Client: The target is a conserved domain protein from Bacillota, and the binder is a nanobody, each numbered sequentially along its chain.

Target: MAFSYNKLWKLLIDKKMMKKDLMAKTNLTSTTMAKMSKDLPVSMDVLARICKALDVNIGDIVDYVDDETPTI

Starting nanobody: QVQLQESGGGLVQAGGSLRLSCAASGSVSELILADWDRQAPGKQRELVATITIKGVAFYADSVKGRFTISRDNAKNTVYLQMNSLKPEDTAVYYCNADIEDRDGELGDYWGQGTQVTVSS

Backbone model:
């Protein structure tokens, strides 16, 4: 089970926003930002803060990606 | 302590090329996501390119096809190859990265910037 925040990074660059700008708008920590950089899960509260700050929905910042394992 | 240091800036003619480097040093275990930002005179600092831990790259529309971000994880270094430079690319370029230190602590770090000047 895996996540991808590629949409978030794309959205920031399209908005010409740095990660520090998002952190200032959301009060998220460097640790939380780094978790998303490693495609690790974060709380729904974190996702909601990002959605509010960027005026988007959760599906615009994170995807579920199916881990394909050929030998399973 | 972790530090980021940019290098490779300078003066170049329009149409020319430069390669910027951003090296992480100190207590570095892993370079995670890295960005290049820039700030032109009188403008707000803007994100130019991003590379994920898996090597997926994103670019601002103004630099697509001309700039390439890459990484060398063995050297904890990120590069920005800038081709077909325009006067509009004149700015201070900053490196930003998420880094895991040797204690397992995750942090966000910035360099001090390197000047790129493109003359016509």
């Amino acid at each position: 089970m895996a996540f991808s925040y590629n949409k978030l990074w794309k959205l920031l660059i399209d908005k010409k926003m740095m990660k520090k700008d998002l952190m200032a708008k959301t009060n998220l920590t460097s640790t939380t930002m780094a978790k998303m950089s490693k495609d690790l899960p974060v709380s729904m509260d974190v996702l909601a803060r990002i959605c509010k700050a960027l005026d988007v929905n959760i599906g615009d910042i994170v995807d579920y990606v199916d881990d394909e394992t050929p030998t399973i | 302590q972790v530090q980021l240091q940019e290098s490779g800036g300078g003066l170049v003619q329009a149409g020319g090329s430069l390669r910027l480097s951003c090296a992480a040093s100190g207590s570095v275990s892993e370079l995670i996501l890295a960005d290049w930002d820039r700030q032109a005179p009188g403008k707000q600092r803007e994100l130019v390119a991003t590379i994920t831990i898996k090597g997926v790259a994103f670019y601002a529309d103004s630099v697509k096809g001309r700039f390439t971000i890459s990484r060398d994880n063995a050297k904890n270094t990120v590069y920005l190859q800038m081709n077909s430079l325009k006067p509009e690319d004149t700015a201070v370029y900053y490196c930003n990265a998420d880094i895991e230190d040797r204690d397992g602590e995750l942090g966000d770090y910035w360099g001090q910037g390197t000047q790129v000047t493109v003359s016509s």

Consultant: Every structure and outcome here is a computed prediction, not a measurement.

Client: What does T52D do in the nanobody's CDR2?

Consultant: It is predicted to impair binding. Threonine only grazes the target's N6 and W9, while aspartate forms a hydrogen bond to N6. That bond may not repay the cost of placing a charge beside tryptophan.

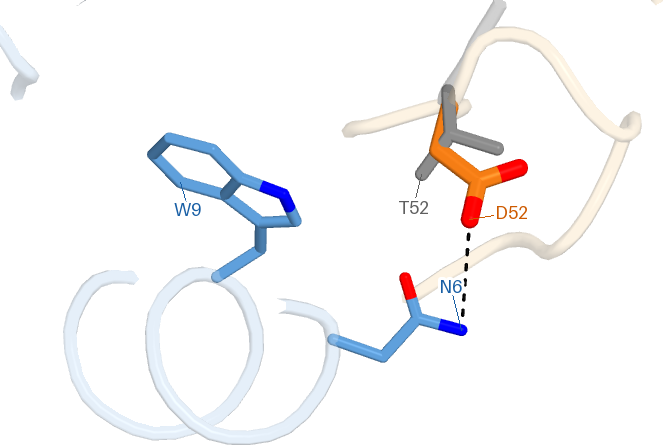
T52D near the target's N6 and W9, with the old side chain in gray, the new one in orange and target residues in blue. Only one of the repeated predictions is pictured each time, with dashes for its possible hydrogen bonds; the text counts only contacts that most of the models share.

Client: And I53R, next door?

Consultant: This design ranks better and becomes the running best. Isoleucine hardly reaches the target's S37, whereas arginine lies against its K38, so the longer side chain probably helps by reaching more surface.

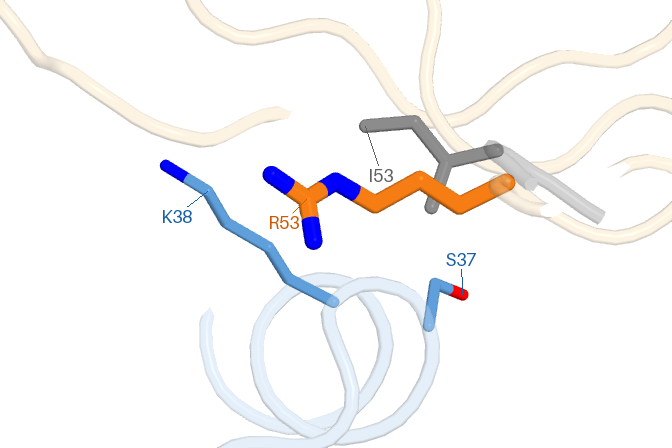
I53R with the target's S37 and K38.

Client: What about S29R in CDR1?

Consultant: It scores about level with the running best and is not kept. Neither serine nor arginine makes lasting contact with the target.

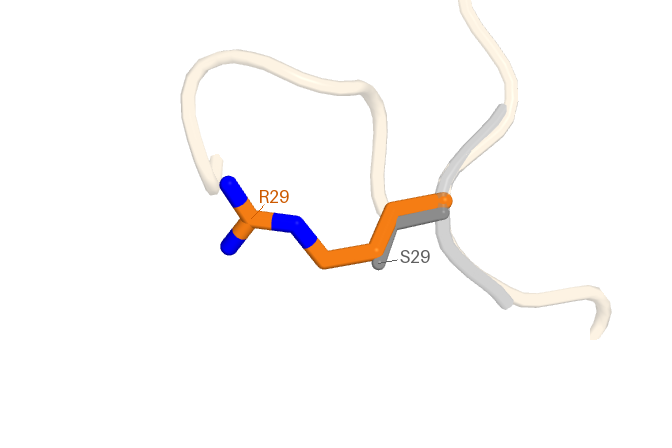
S29R, with no target residue near enough to draw.

Client: How does F58M in CDR2 fare?

Consultant: It underperforms in silico. Phenylalanine rests against the target's N6, W9, K10 and I13. Methionine loses I13, although the binder's E46 gains a salt bridge to the target's K16. A flat ring may suit this helical surface better than a flexible chain.

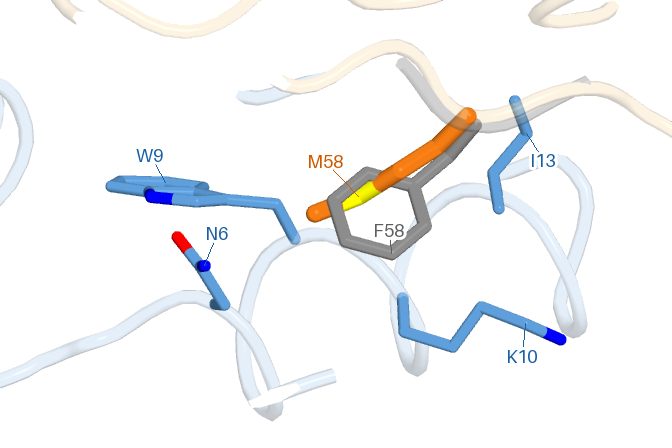
F58M with the target's N6, W9, K10 and I13.

Client: And F58Y?

Consultant: The ranking is essentially unchanged, so F58 stays. Tyrosine holds the target's W9, K10 and I13 but lets go of N6, while the binder's L47 picks up the target's M17. This supports the idea that the aromatic ring matters.

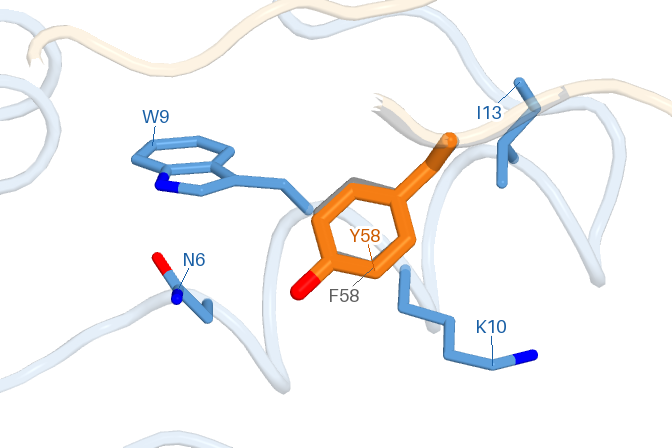
F58Y with the target's N6, W9, K10 and I13.

Client: What happens with L33F in CDR1?

Consultant: The swap is computed to be unfavorable. Leucine nestles against the target's W9 and S37. Phenylalanine also reaches its K19, but the salt bridge from the binder's D108 to that lysine disappears. The ring may crowd the site.

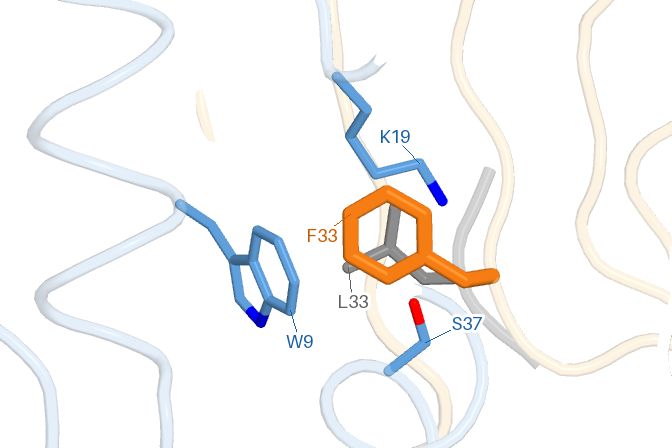
L33F with the target's W9, K19 and S37.

Client: What about I32K+A97V, in CDR1 and CDR3?

Consultant: It scores far below the running best. Beforehand, the binder's I32 sits against the target's S37 and K38, and its A97 skims the target's K19. Afterwards the complex cannot be placed reliably, so there are no new contacts to interpret. Charge repulsion near K38 or crowding from valine could be responsible, but the swaps cannot be separated.

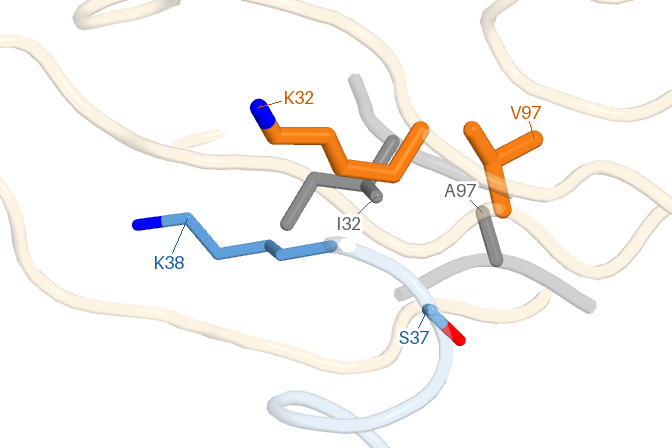
I32K+A97V with the target's S37 and K38.

Client: How about D108E in CDR3?

Consultant: It is predicted to improve binding, and joins R53 in the running best. Both acids form a salt bridge with the target's K19. Glutamate is one carbon longer, which may let it meet the lysine with less strain.

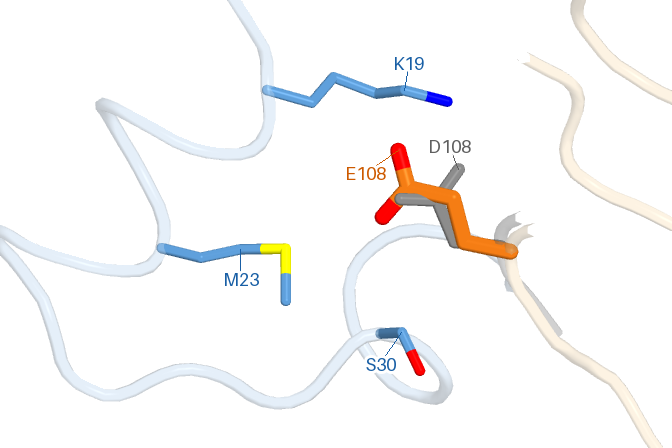
D108E with the target's K19, M23 and S30.

Client: And E105D, in the same loop?

Consultant: It is computed to be roughly neutral and is left out. Neither acid engages the target consistently.

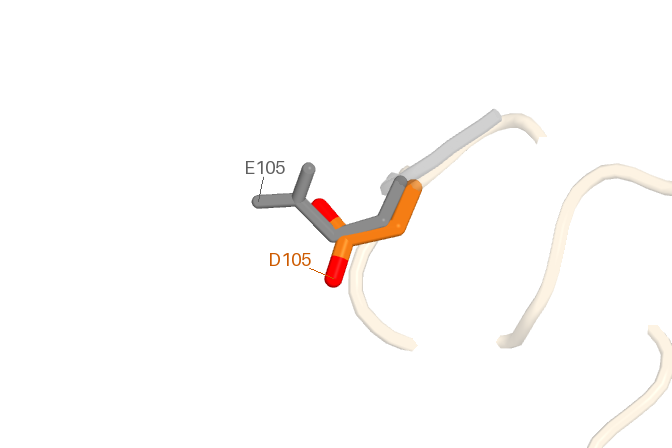
E105D, with no target residue within drawing range.

Client: What comes of I32Q+D35T in CDR1?

Consultant: The pair ranks worse. Glutamine keeps isoleucine's contacts with the target's S37 and K38, while threonine gives up aspartate's faint touch on K19. The binder's E30 loses its salt bridge to K38, though its R45 is no longer near the target's similarly charged K20. Greater polarity at binder position 32 or the missing acid at 35 could each contribute.

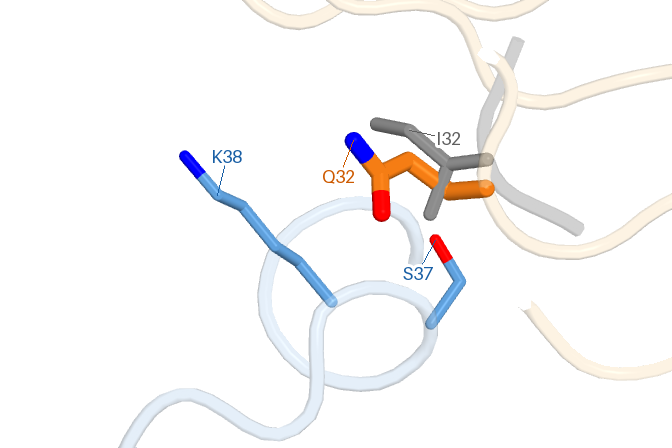
I32Q with the target's S37 and K38.

Client: What does L33I do?

Consultant: It scores below the running best. Isoleucine touches the target's W9 and S37 just as leucine does, and the binder even gains a salt bridge from D35 to the target's K19 and a contact from L47 to its M17. The contacts don't explain the drop, though branching nearer the backbone may fit less well.

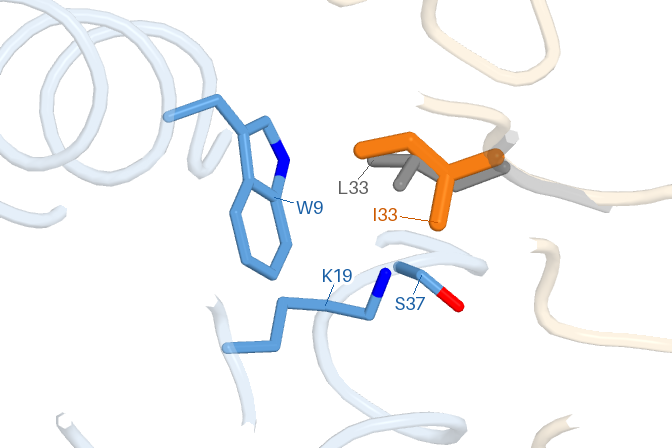
L33I with the target's W9, K19 and S37.

Client: And I32L+E105D?

Consultant: This design outperforms the running best in silico, and both swaps carry forward. Leucine lies against the target's S37 and K38 as isoleucine does, and the binder's D105 stays out of contact. The binder's R53 gains a salt bridge to the target's D39, and its R45 is clear of the target's K20. Meanwhile the binder's E30 and F58 lose the target's K38 and I13, respectively. Since E105D alone is neutral, leucine is the likelier cause, perhaps by seating the loops differently.

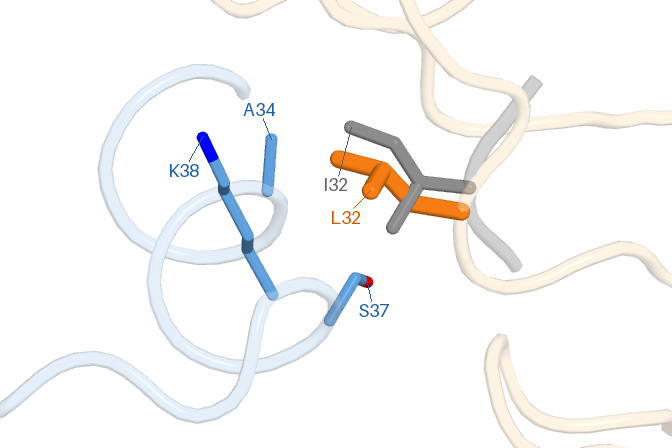
I32L with the target's A34, S37 and K38.

Client: What about E108Q?

Consultant: It is predicted to impair binding. Glutamine rests against the target's S30 in place of glutamate's salt bridge to K19. The binder's F58 regains the target's I13, but its R45 is again near the target's K20. With length nearly unchanged, the lost charge is the probable cause.

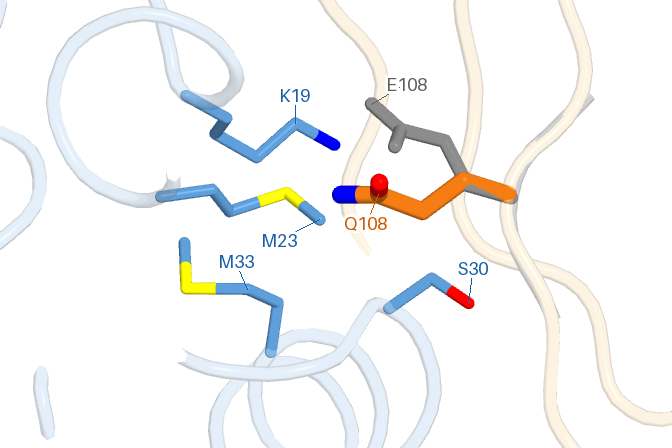
E108Q with the target's K19, M23, S30 and M33.

Client: How does T50N+D98N fare, in CDR2 and CDR3?

Consultant: The combination is computed to be unfavorable. The binder's T50 only brushes the target's W9 and I13, whereas N50 hydrogen-bonds to the W9 backbone and leans on I13. The binder's N98 still touches the target's A34 and S37, but loses aspartate's hydrogen bond to S37 and trades the K19 salt bridge for a hydrogen bond. Elsewhere, the binder's D35 pairs with K19, its L47 meets the target's L12, and its R45 nears the target's K20. Losing the acid at 98 is a plausible cause, but neither swap is isolated.

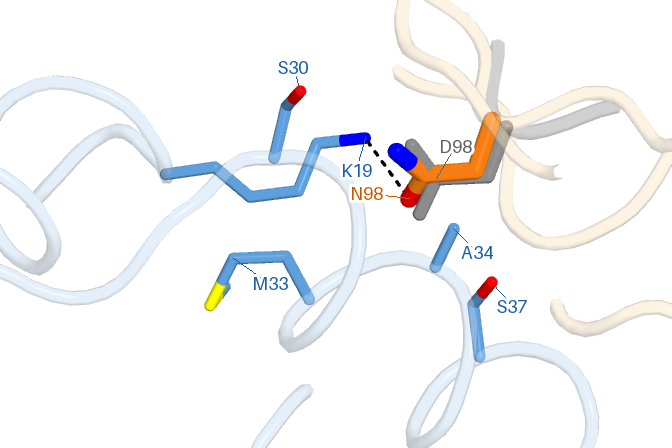
D98N with the target's K19, S30, M33, A34 and S37.

Client: What happens with R53I+K54N in CDR2?

Consultant: It ranks about the same and is not adopted. Isoleucine keeps arginine's contact with the target's K38 but loses the salt bridge to D39, which both lysine and asparagine at binder position 54 scarcely reach. That bridge seems dispensable. Isoleucine now touches K38, which may explain why arginine's earlier advantage fades, though K54N could also compensate.

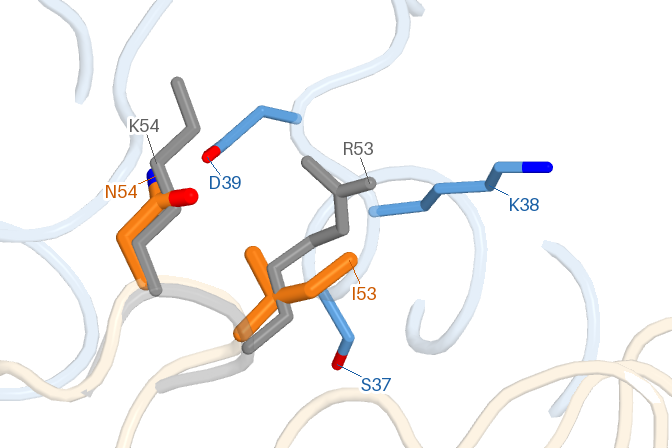
R53I+K54N with the target's S37, K38 and D39.

Client: And K54R?

Consultant: It scores on a par with the running best, so K54 stays. Arginine turns lysine's marginal contact with the target's D39 into a salt bridge, but the binder's R53 loses its own. One partner appears simply to replace another.

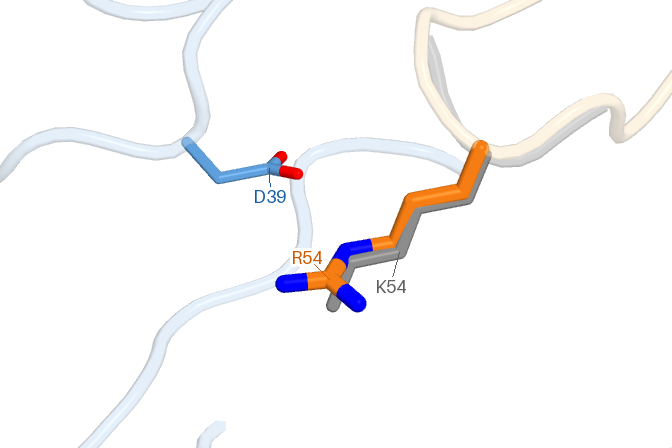
K54R with the target's D39.

Client: What does R53Y do?

Consultant: It underperforms in silico. Tyrosine lies against the target's K38 and D39, with a hydrogen bond to D39 replacing the salt bridge. The binder's L32 loses the target's S37, its R45 approaches the target's K20, and its F58 regains the target's I13. Because isoleucine is tolerated here alongside K54N, the ring's bulk is a likelier problem than the missing charge.

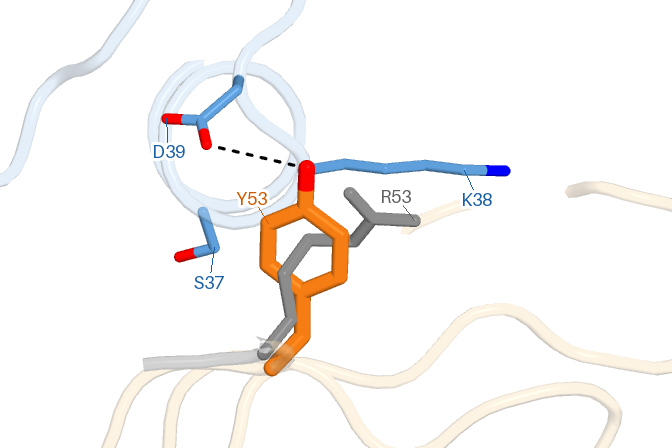
R53Y with the target's S37, K38 and D39.

Client: Which design is best overall?

Consultant: The one carrying I32L+I53R+E105D+D108E. It ranks far better than the start, and its interface is predicted with confidence.

Its sequence is: QVQLQESGGGLVQAGGSLRLSCAASGSVSELLLADWDRQAPGKQRELVATITRKGVAFYADSVKGRFTISRDNAKNTVYLQMNSLKPEDTAVYYCNADIEDRDGDLGEYWGQGTQVTVSS

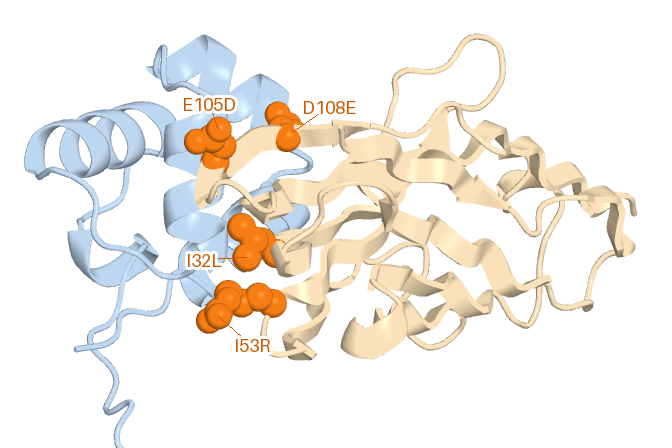
The final complex, with the target in pale blue, the binder in pale orange and side chains that differ from the start as orange spheres.

Client: What does this target want from a binder?

Consultant: The predictions favor acids around the target's lysines. Its K19 pairs with the binder's D98 and E108 and hydrogen-bonds to the binder's N96, while its K38 pairs with the binder's E100. At binder position 108, glutamate ranks above both aspartate and glutamine.

They also favor well-fitted nonpolar side chains on the binder: leucine at 32 against the target's S37 and K38, leucine at 33 against its W9, K19 and S37, and phenylalanine or tyrosine at 58 over its W9 and K10. Arginine at binder position 53 usefully reaches the target's K38, though its salt bridge to D39 seems optional. The binder's L47 and L106 add contacts with the target's I13 and A34, and its D37 and R45 with the target's M18, but no swap tests these.

On the binder, the predictions argue against aspartate at 52, tyrosine at 53, methionine at 58, and phenylalanine or isoleucine at 33. Lysine or glutamine at 32 and removing the acid at 98 are suspect, though seen only in paired swaps. The swaps at 29, 54 and 105 make little difference.